# Reshaping a nanobody's interface with an AbrB family regulator

The target was an AbrB family transcriptional regulator from an unclassified Thermococcus, possibly a single domain of it, and the binder was a 112-residue nanobody.

Target sequence: METKEPLAKFHANINVKGQLVIPKKDREVLGLERDDVVEIIVRTIEREDSRLRILGSAYVVVKLSSRGLITIPEEIRKALNITPNTVLEVLVIGFHKFNELITEKGKTVLTQLNSRPFRIITPDEEEKLLKKSTAYYSYSISES

Starting nanobody: EVQLVESGGGLVQAGGSLRLSCVASGITIKNRQMAWYRQPPGNERDWVATIGNGLTDYADSVKGRFTVSRDNAKNTLYLQMNSLEPEDTATYYCWDQARDIWGQGTLVTVSS

Folding the sequences together gives this model.
């Protein structure tokens, strides 16, 4: 059975400017560099006793800045009630290299991404996004 | 106990309007991510609209015709449905994401 796995999954808090860092090892594995564009799912979570609850979710297209920083849009921070005290669960579900984005094909991709660069999403939409990501980026096992 | 209770469904002619209400008890709906879903007869439950704090989103089939909103003082979520079509016939449910709680539903029937 094919599982729905993100390219990376981590926890973080934003700073006062709404920024968080994609962990260095995740950036190294994915080959992420400054000016690359990343597609993420951001979840707000809450611990209640021994359970974790997802309070809300969003899809965001963001540009990676120096030192692995990304900025969560103010509209999403408001919509999901995100403050620096909020623990976020972040799923990386896609990326686009800067050198590819400046090609003619890449400009079309960037235009499509920027047409709706963020939205609040439901679990059903999360599942669809993860399925699409897994299908596009799935690992292959090489036989030699 | 947390409850969501939908109301406002009924029979309406095509082109008409209805406003559905979802009254919450046991939780305060302010700033929560909540949604409306619908289940057409004999079909699966479909997403209709989502509301967060300051943002909304809609299924393509209802965009421009439906508006989700809430009244925090009344602890009530609304779905304003305009320009209704027979394809909008369904049982409508409200849903709270954090608690994963559904209402019992309210039936909307749109006749041609």
């Amino acid at each position: 059975m094919e599982t729905k796995e993100p390219l990376a999954k981590f926890h973080a808090n934003i700073n006062v400017k709404g920024q968080l860092v994609i962990p260095k090892k995740d950036r190294e594995v994915l080959g992420l560099e400054r000016d690359d564009v990343v597609e993420i799912i951001v979840r707000t979570i809450e611990r209640e006793d021994s359970r974790l609850r997802i309070l809300g979710s969003a899809y965001v297209v963001v540009k990676l800045s120096s030192r692995g920083l990304i900025t969560i849009p103010e509209e999403i921070r408001k919509a999901l009630n995100i403050t620096p005290n909020t623990v976020l669960e972040v799923l990386v579900i896609g990326f686009h290299k800067f050198n590819e984005l400046i090609t003619e094909k890449g400009k079309t991709v960037l235009t499509q991404l920027n047409s709706r660069p963020f939205r609040i999403i439901t679990p059903d939409e999360e599942e669809k996004l993860l399925k699409k990501s897994t299908a596009y980026y799935s690992y292959s096992i090489s036989e030699s | 106990e947390v409850q969501l209770v939908e109301s406002g469904g009924g029979l309406v002619q095509a082109g008409g309007s209805l406003r559905l209400s979802c009254v919450a008890s046991g939780i305060t709906i302010k700033n929560r991510q909540m949604a409306w879903y619908r289940q057409p007869p004999g079909n699966e439950r479909d997403w209709v609209a989502t509301i967060g704090n300051g943002l909304t989103d809609y299924a393509d089939s209802v965009k421009g015709r439906f508006t989700v909103s809430r009244d925090n003082a009344k602890n009530t979520l609304y779905l304003q449905m305009n320009s209704l079509e027979p394809e909008d016939t369904a049982t409508y449910y409200c849903w709270d994401q954090a608690r994963d709680i559904w209402g019992q539903g309210t039936l909307v029937t749109v006749s041609s």

Residues are numbered sequentially along each chain, without an antibody numbering scheme. All structures and binding effects here are model predictions, and experiments might show otherwise.

The starting design sat across a helix and neighboring strands of the target. In CDR2, N53 hydrogen-bonded around the helix end at target K78, A79 and N81, while T50 and L55 lay against target I120 and D57 formed a salt bridge with target R116. From CDR1, Q33 reached target G56 and the backbone of I121. CDR3 laid W95 against target P123 and ran past target L55 and R53. The framework also took part, with W47 against target T122 and Y37 hydrogen-bonded to target D124.

Every replacement below is in the nanobody, and each mutant was made from, and compared with, the best design so far.

## 1. D57Y

D57 in CDR2 paired with target R116, though it also lay near the like charge of target E125. With tyrosine there, predicted affinity decreased sharply, and the mutant had no reliable docked position. Losing the salt bridge probably cost more than was saved by relieving any repulsion, and the ring may also have been hard to fit.

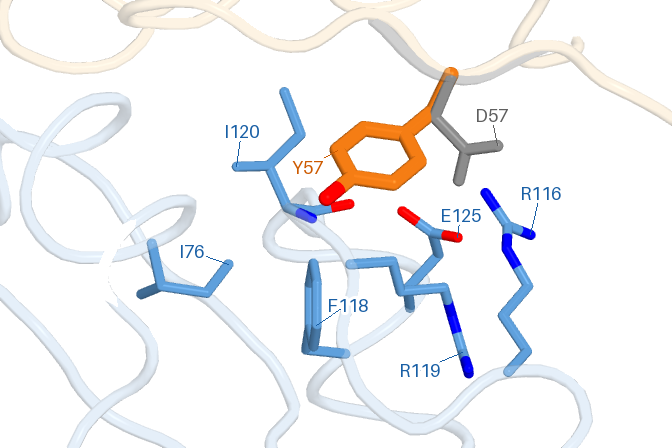
D57Y laid onto the earlier design's pose near target R116, I120 and E125, with the old side chain gray, the new one orange and target residues blue. These views use one predicted model apiece and draw its polar contacts as dashes; the discussion ignores those that don't recur across predictions.

## 2. R99N

R99 in CDR3 sat close to target R53, putting two positive charges together. The asparagine mutant was a poorer predicted binder, even though N99 hydrogen-bonded to R53. The contacts do not explain the loss, but removing a like charge was evidently not enough.

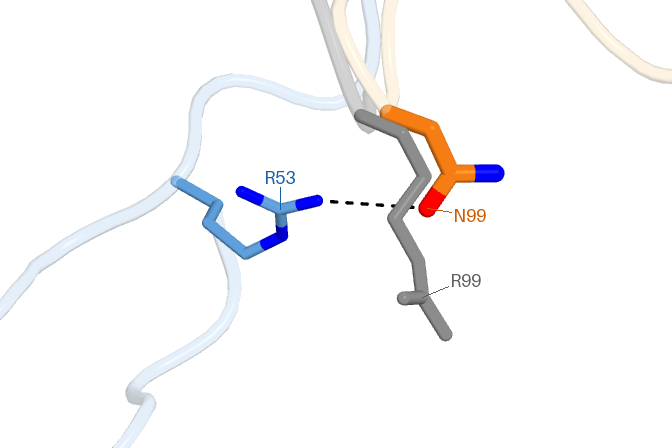
R99N beside target R53.

## 3. L55F

The nanobody's L55, in CDR2, rested between E75 and A79 of the target helix and I120 of a strand. Phenylalanine made the design a far poorer predicted binder, with no trustworthy pose. Both side chains are hydrophobic, so shape was the likely problem: a flat, rigid ring may not fit where a branched leucine did.

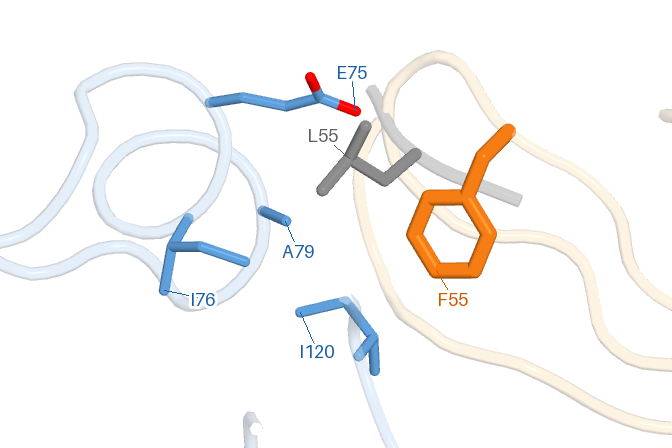
L55F among target E75, I76, A79 and I120.

## 4. R99L

This replacement put leucine in place of the arginine facing target R53. Predicted affinity was essentially unchanged, so the starting design remained the best so far. L99 only grazed R53, which suggests that it shed the charge while offering little useful contact in return.

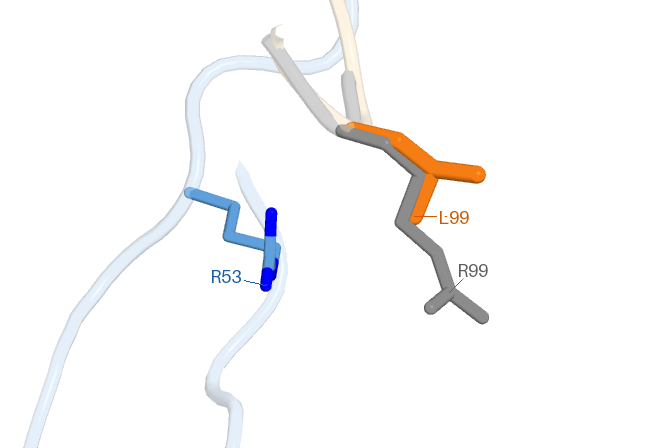
R99L next to target R53.

## 5. R99Y

The same arginine, with its like-charge neighbor R53 on the target, was next replaced by tyrosine. This mutant was predicted to bind better, and R99Y was carried forward. Y99 lay against R53. Aromatic rings make good partners for an arginine's flat, charged end, and such an interaction could explain why tyrosine helped where asparagine and leucine did not.

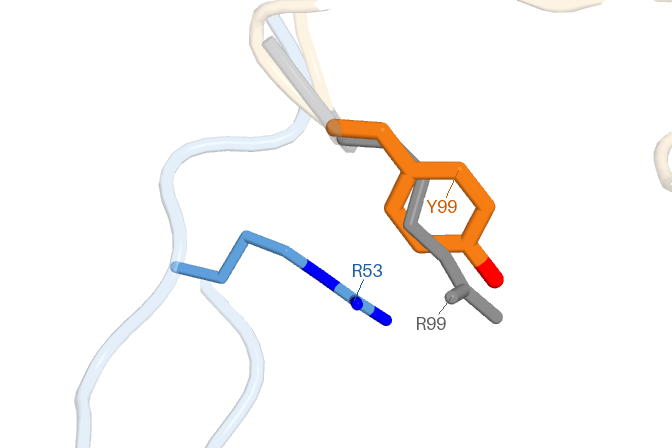
R99Y alongside target R53.

## 6. Q33N, T50L, N53Y and Q97T

These replacements spanned all three CDRs. Q33 touched target G56 and hydrogen-bonded to the backbone of S57 and I121, while T50 lay against target I120 and T122. N53 held the helix end at target K78, A79 and N81, and Q97 touched target L55 and P123.

The combination underperformed badly in silico and could not be placed with confidence. Shortening two side chains while enlarging two others may have opened gaps and caused crowding at once, but no single replacement can be blamed.

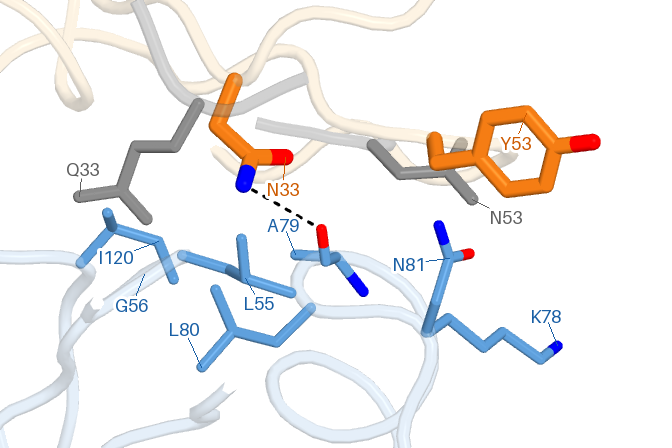
N53Y and Q33N, with target G56, K78, A79, N81 and I120.

## 7. N53F

N53 hydrogen-bonded to target N81 and the backbone of K78, and its own backbone bonded to that of target A79. The predicted effect of phenylalanine was strongly negative, and the pose became uncertain. Helix ends expose backbone groups that need partners. A small amide can satisfy them, whereas a phenyl ring cannot, and its bulk may have kept the loop away as well.

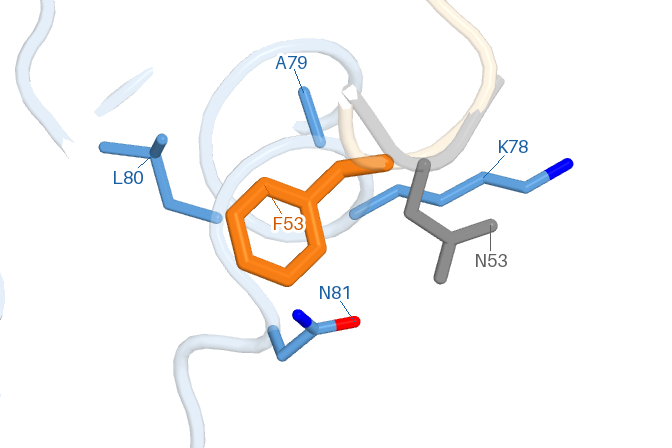
N53F laid onto the earlier design's pose by target K78, A79, L80 and N81.

## 8. Q33Y, N53H, Q97A and Y99W

Q33 had bonded to the target backbone at S57 and I121, and N53 to the helix end. Q97 had touched target L55 and P123, and Y99 had rested against target R53. The mutant was predicted to bind much worse, with no dependable pose. Disturbing N53 again is a plausible contributor, but the result gives no separate verdict on any of the four.

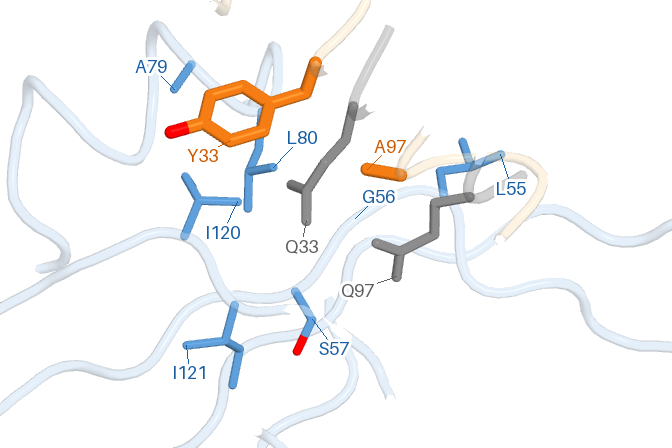
Q33Y and Q97A near target L55, G56, S57, L80 and I121.

## 9. N31Q, D57Y, Q97L and Y99Q

In CDR1, N31 made a backbone hydrogen bond to target N81. D57 paired with target R116 and touched R119, while Q97 met target L55 and P123 and Y99 met target R53. Predicted affinity decreased steeply, and no clear binding position emerged. D57Y had been very damaging alone and might account for this, so little can be concluded about its companions.

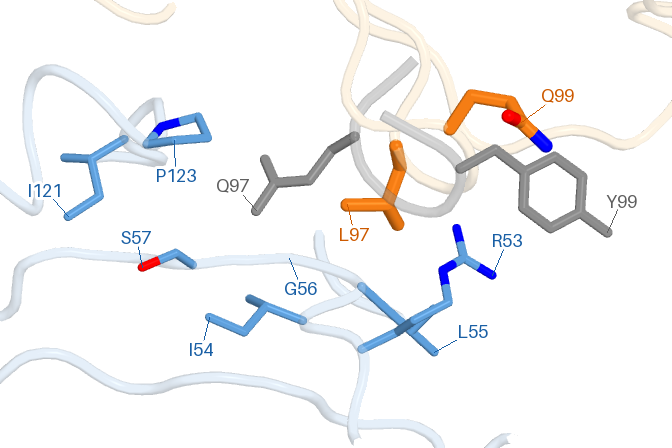
Q97L and Y99Q, with target R53, L55, G56 and P123.

## 10. G52R

G52 in CDR2 made only glancing contact with target A79 and I120. The arginine mutant was a much poorer predicted binder and lacked a credible pose. A long, charged side chain probably found neither room nor a partner between these nonpolar residues.

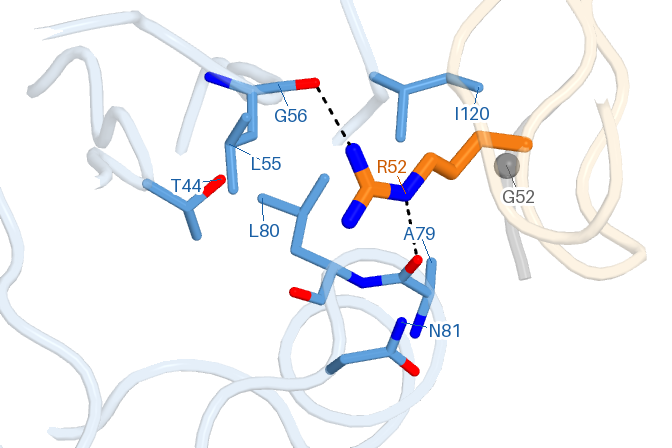
G52R in the vicinity of target A79, L80 and I120.

## 11. Q33H, T50Y, G52F and L55W

Here four neighboring positions all received rings. Q33 had contacted target G56, S57 and I121, and T50 had met target I120 and T122. G52 had brushed target A79 and I120, and the nanobody's L55 had leaned on A79. The predicted effect was large and negative, and the docking was unreliable. So much added bulk probably overfilled the interface, though the individual effects cannot be separated.

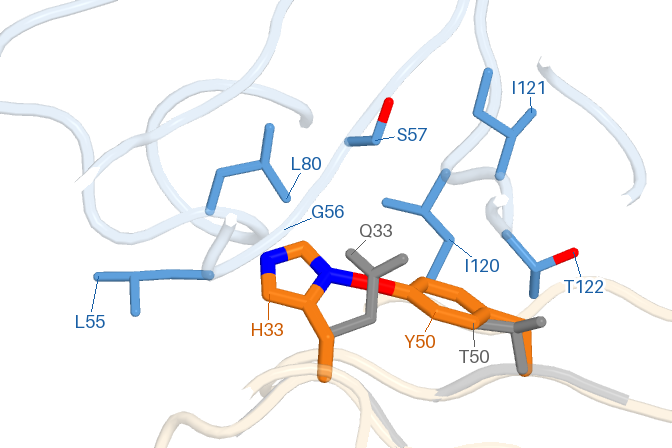
Q33H and T50Y laid onto the earlier design's pose near target G56, S57, I120, I121 and T122.

## 12. Q33F

Q33 lay against target G56 and hydrogen-bonded to the backbone of S57 and I121, bonds that a phenylalanine side chain cannot make. The mutant outperformed the best design so far in silico, and Q33F was kept alongside R99Y.

F33 retained the contact with G56 and nestled against target L80, I120 and I121. Nearby, Q97 gained contact with target I54, including a hydrogen bond to its backbone. Covering this hydrophobic patch seems to have been worth more than the glutamine's hydrogen bonds. The earlier rings at position 33 had come with other replacements, which could have hidden any benefit.

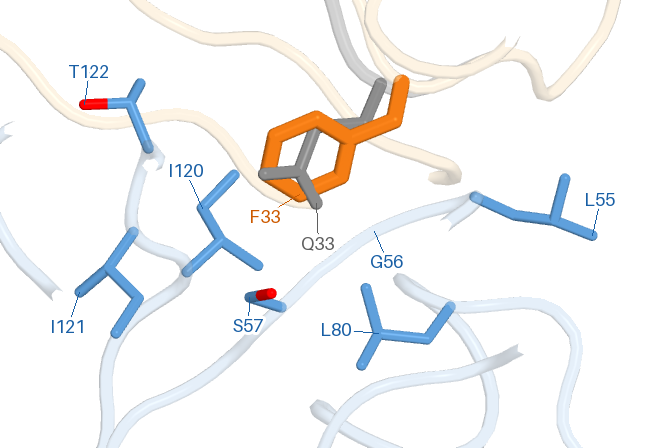
Q33F among target G56, L80, I120 and I121.

## 13. G52A

Alanine added just a methyl group to the glycine that skimmed target A79 and I120. Predicted affinity increased, and G52A joined the retained replacements. A52 now sat against both residues, and the nanobody's L55 regained contact with target E75. The methyl probably filled a small nonpolar gap that could not take arginine.

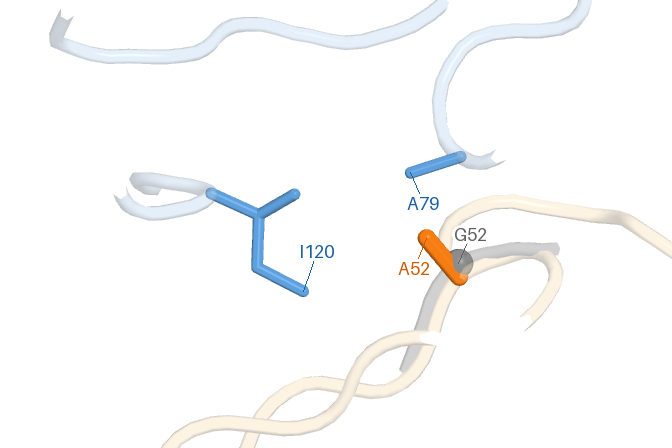
G52A with target A79 and I120.

## 14. N31G, G54E, D57E and Q97R

N31 had its backbone bond to target N81, G54 scarcely met target K78, and D57 paired with target R116. Q97 touched target I54, L55 and P123 and hydrogen-bonded to the I54 backbone. The mutant was a better predicted binder, and all four replacements were carried forward.

R97 formed a salt bridge with target E126, hydrogen-bonded to target S57 and the backbone of I121, and lay against G56 and P123. E57 kept the salt bridge to target R116 while touching R119 and I120. In contrast, G31 only brushed target A79 and N81, and E54 had no consistent partner.

CDR2 adjusted as well. N53 traded its backbone-to-backbone bond with target A79 for another hydrogen bond to that backbone. It also stopped resting against target K78, and the nanobody's L55 lost target E75. The longer charged side chains at 57 and 97 are plausible sources of the gain, but neither was tested alone.

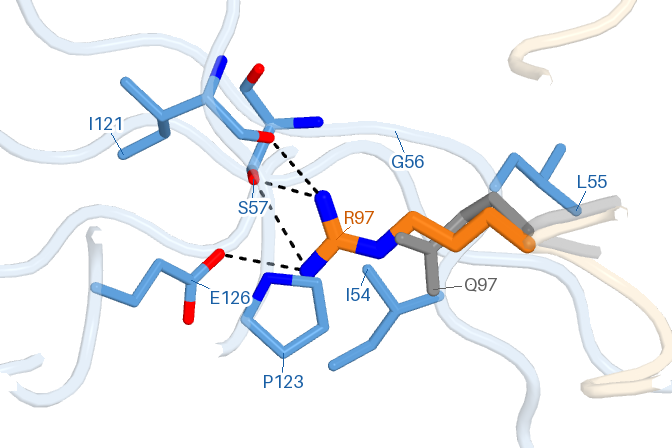
Q97R with target G56, S57, I121, P123 and E126.

## 15. F33E

Glutamate replaced the ring that covered target G56, L80, I120 and I121. Predicted affinity decreased greatly. E33 made only marginal contact with target L55, G56, S57, L80 and I121, and a backbone hydrogen bond gained between G31 and target N81 did not compensate. The likely costs were lost hydrophobic packing and an unpartnered charge in a largely nonpolar site.

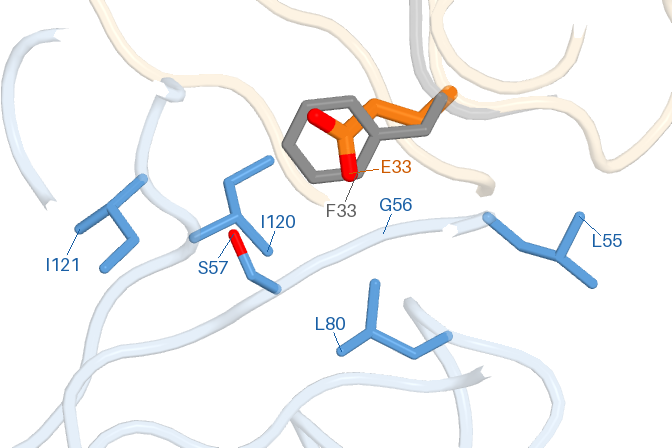
F33E amid target L55, G56, S57, L80 and I121.

## 16. A52F

A52 fitted against target A79 and I120, and phenylalanine kept the position nonpolar while greatly enlarging it. The mutant was predicted to bind far worse and could not be docked with any certainty. Together with G52R, this suggests that space here was tight, whatever the side chain's chemistry.

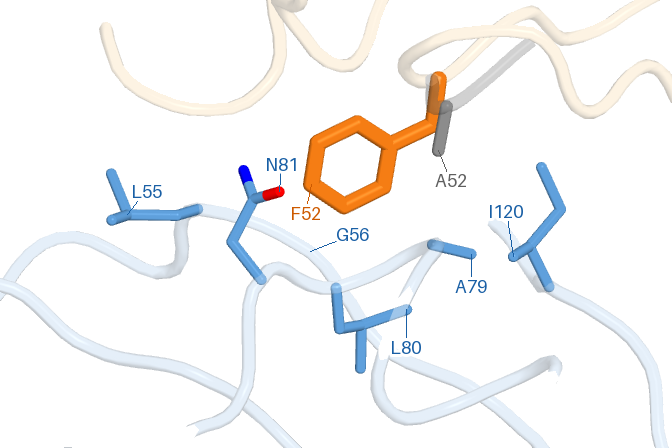
A52F near target A79, L80 and I120.

## The resulting design

The overall best was mutant 14, carrying N31G, Q33F, G52A, G54E, D57E, Q97R and R99Y. It was a far better predicted binder than the starting design, and its interface was modelled with confidence.

Final nanobody: EVQLVESGGGLVQAGGSLRLSCVASGITIKGRFMAWYRQPPGNERDWVATIANELTEYADSVKGRFTVSRDNAKNTLYLQMNSLEPEDTATYYCWDRAYDIWGQGTLVTVSS

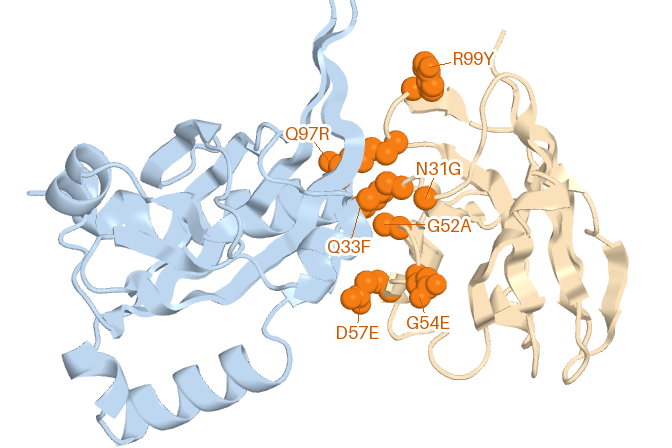
The whole final complex, with the target pale blue, the nanobody pale orange and side chains that differ from the start shown as orange spheres.

## What this target wants from a binder

The predictions favor a closely fitted nonpolar center over target G56, A79, L80, I120 and I121. On the nanobody, that means phenylalanine at 33, a side chain as small as alanine at 52, and leucine rather than phenylalanine at 55.

Around that center, they favor asparagine at 53 to hydrogen-bond with the target's helix end, an acidic residue at 57 facing target R116, and tyrosine at 99 against target R53. Arginine at 97, reaching target E126, also looks well suited, though it and glutamate at 57 were supported only as part of a group. The nanobody's Y37, W47 and W95 met target D124, T122 and P123, respectively, in both the starting and final designs, but were never varied.

The predictions argue against large side chains at 52, a negative charge at 33, and aromatic rings at 53, 55 or 57. Added bulk appeared to help where there was suitable target surface to cover and room to do it.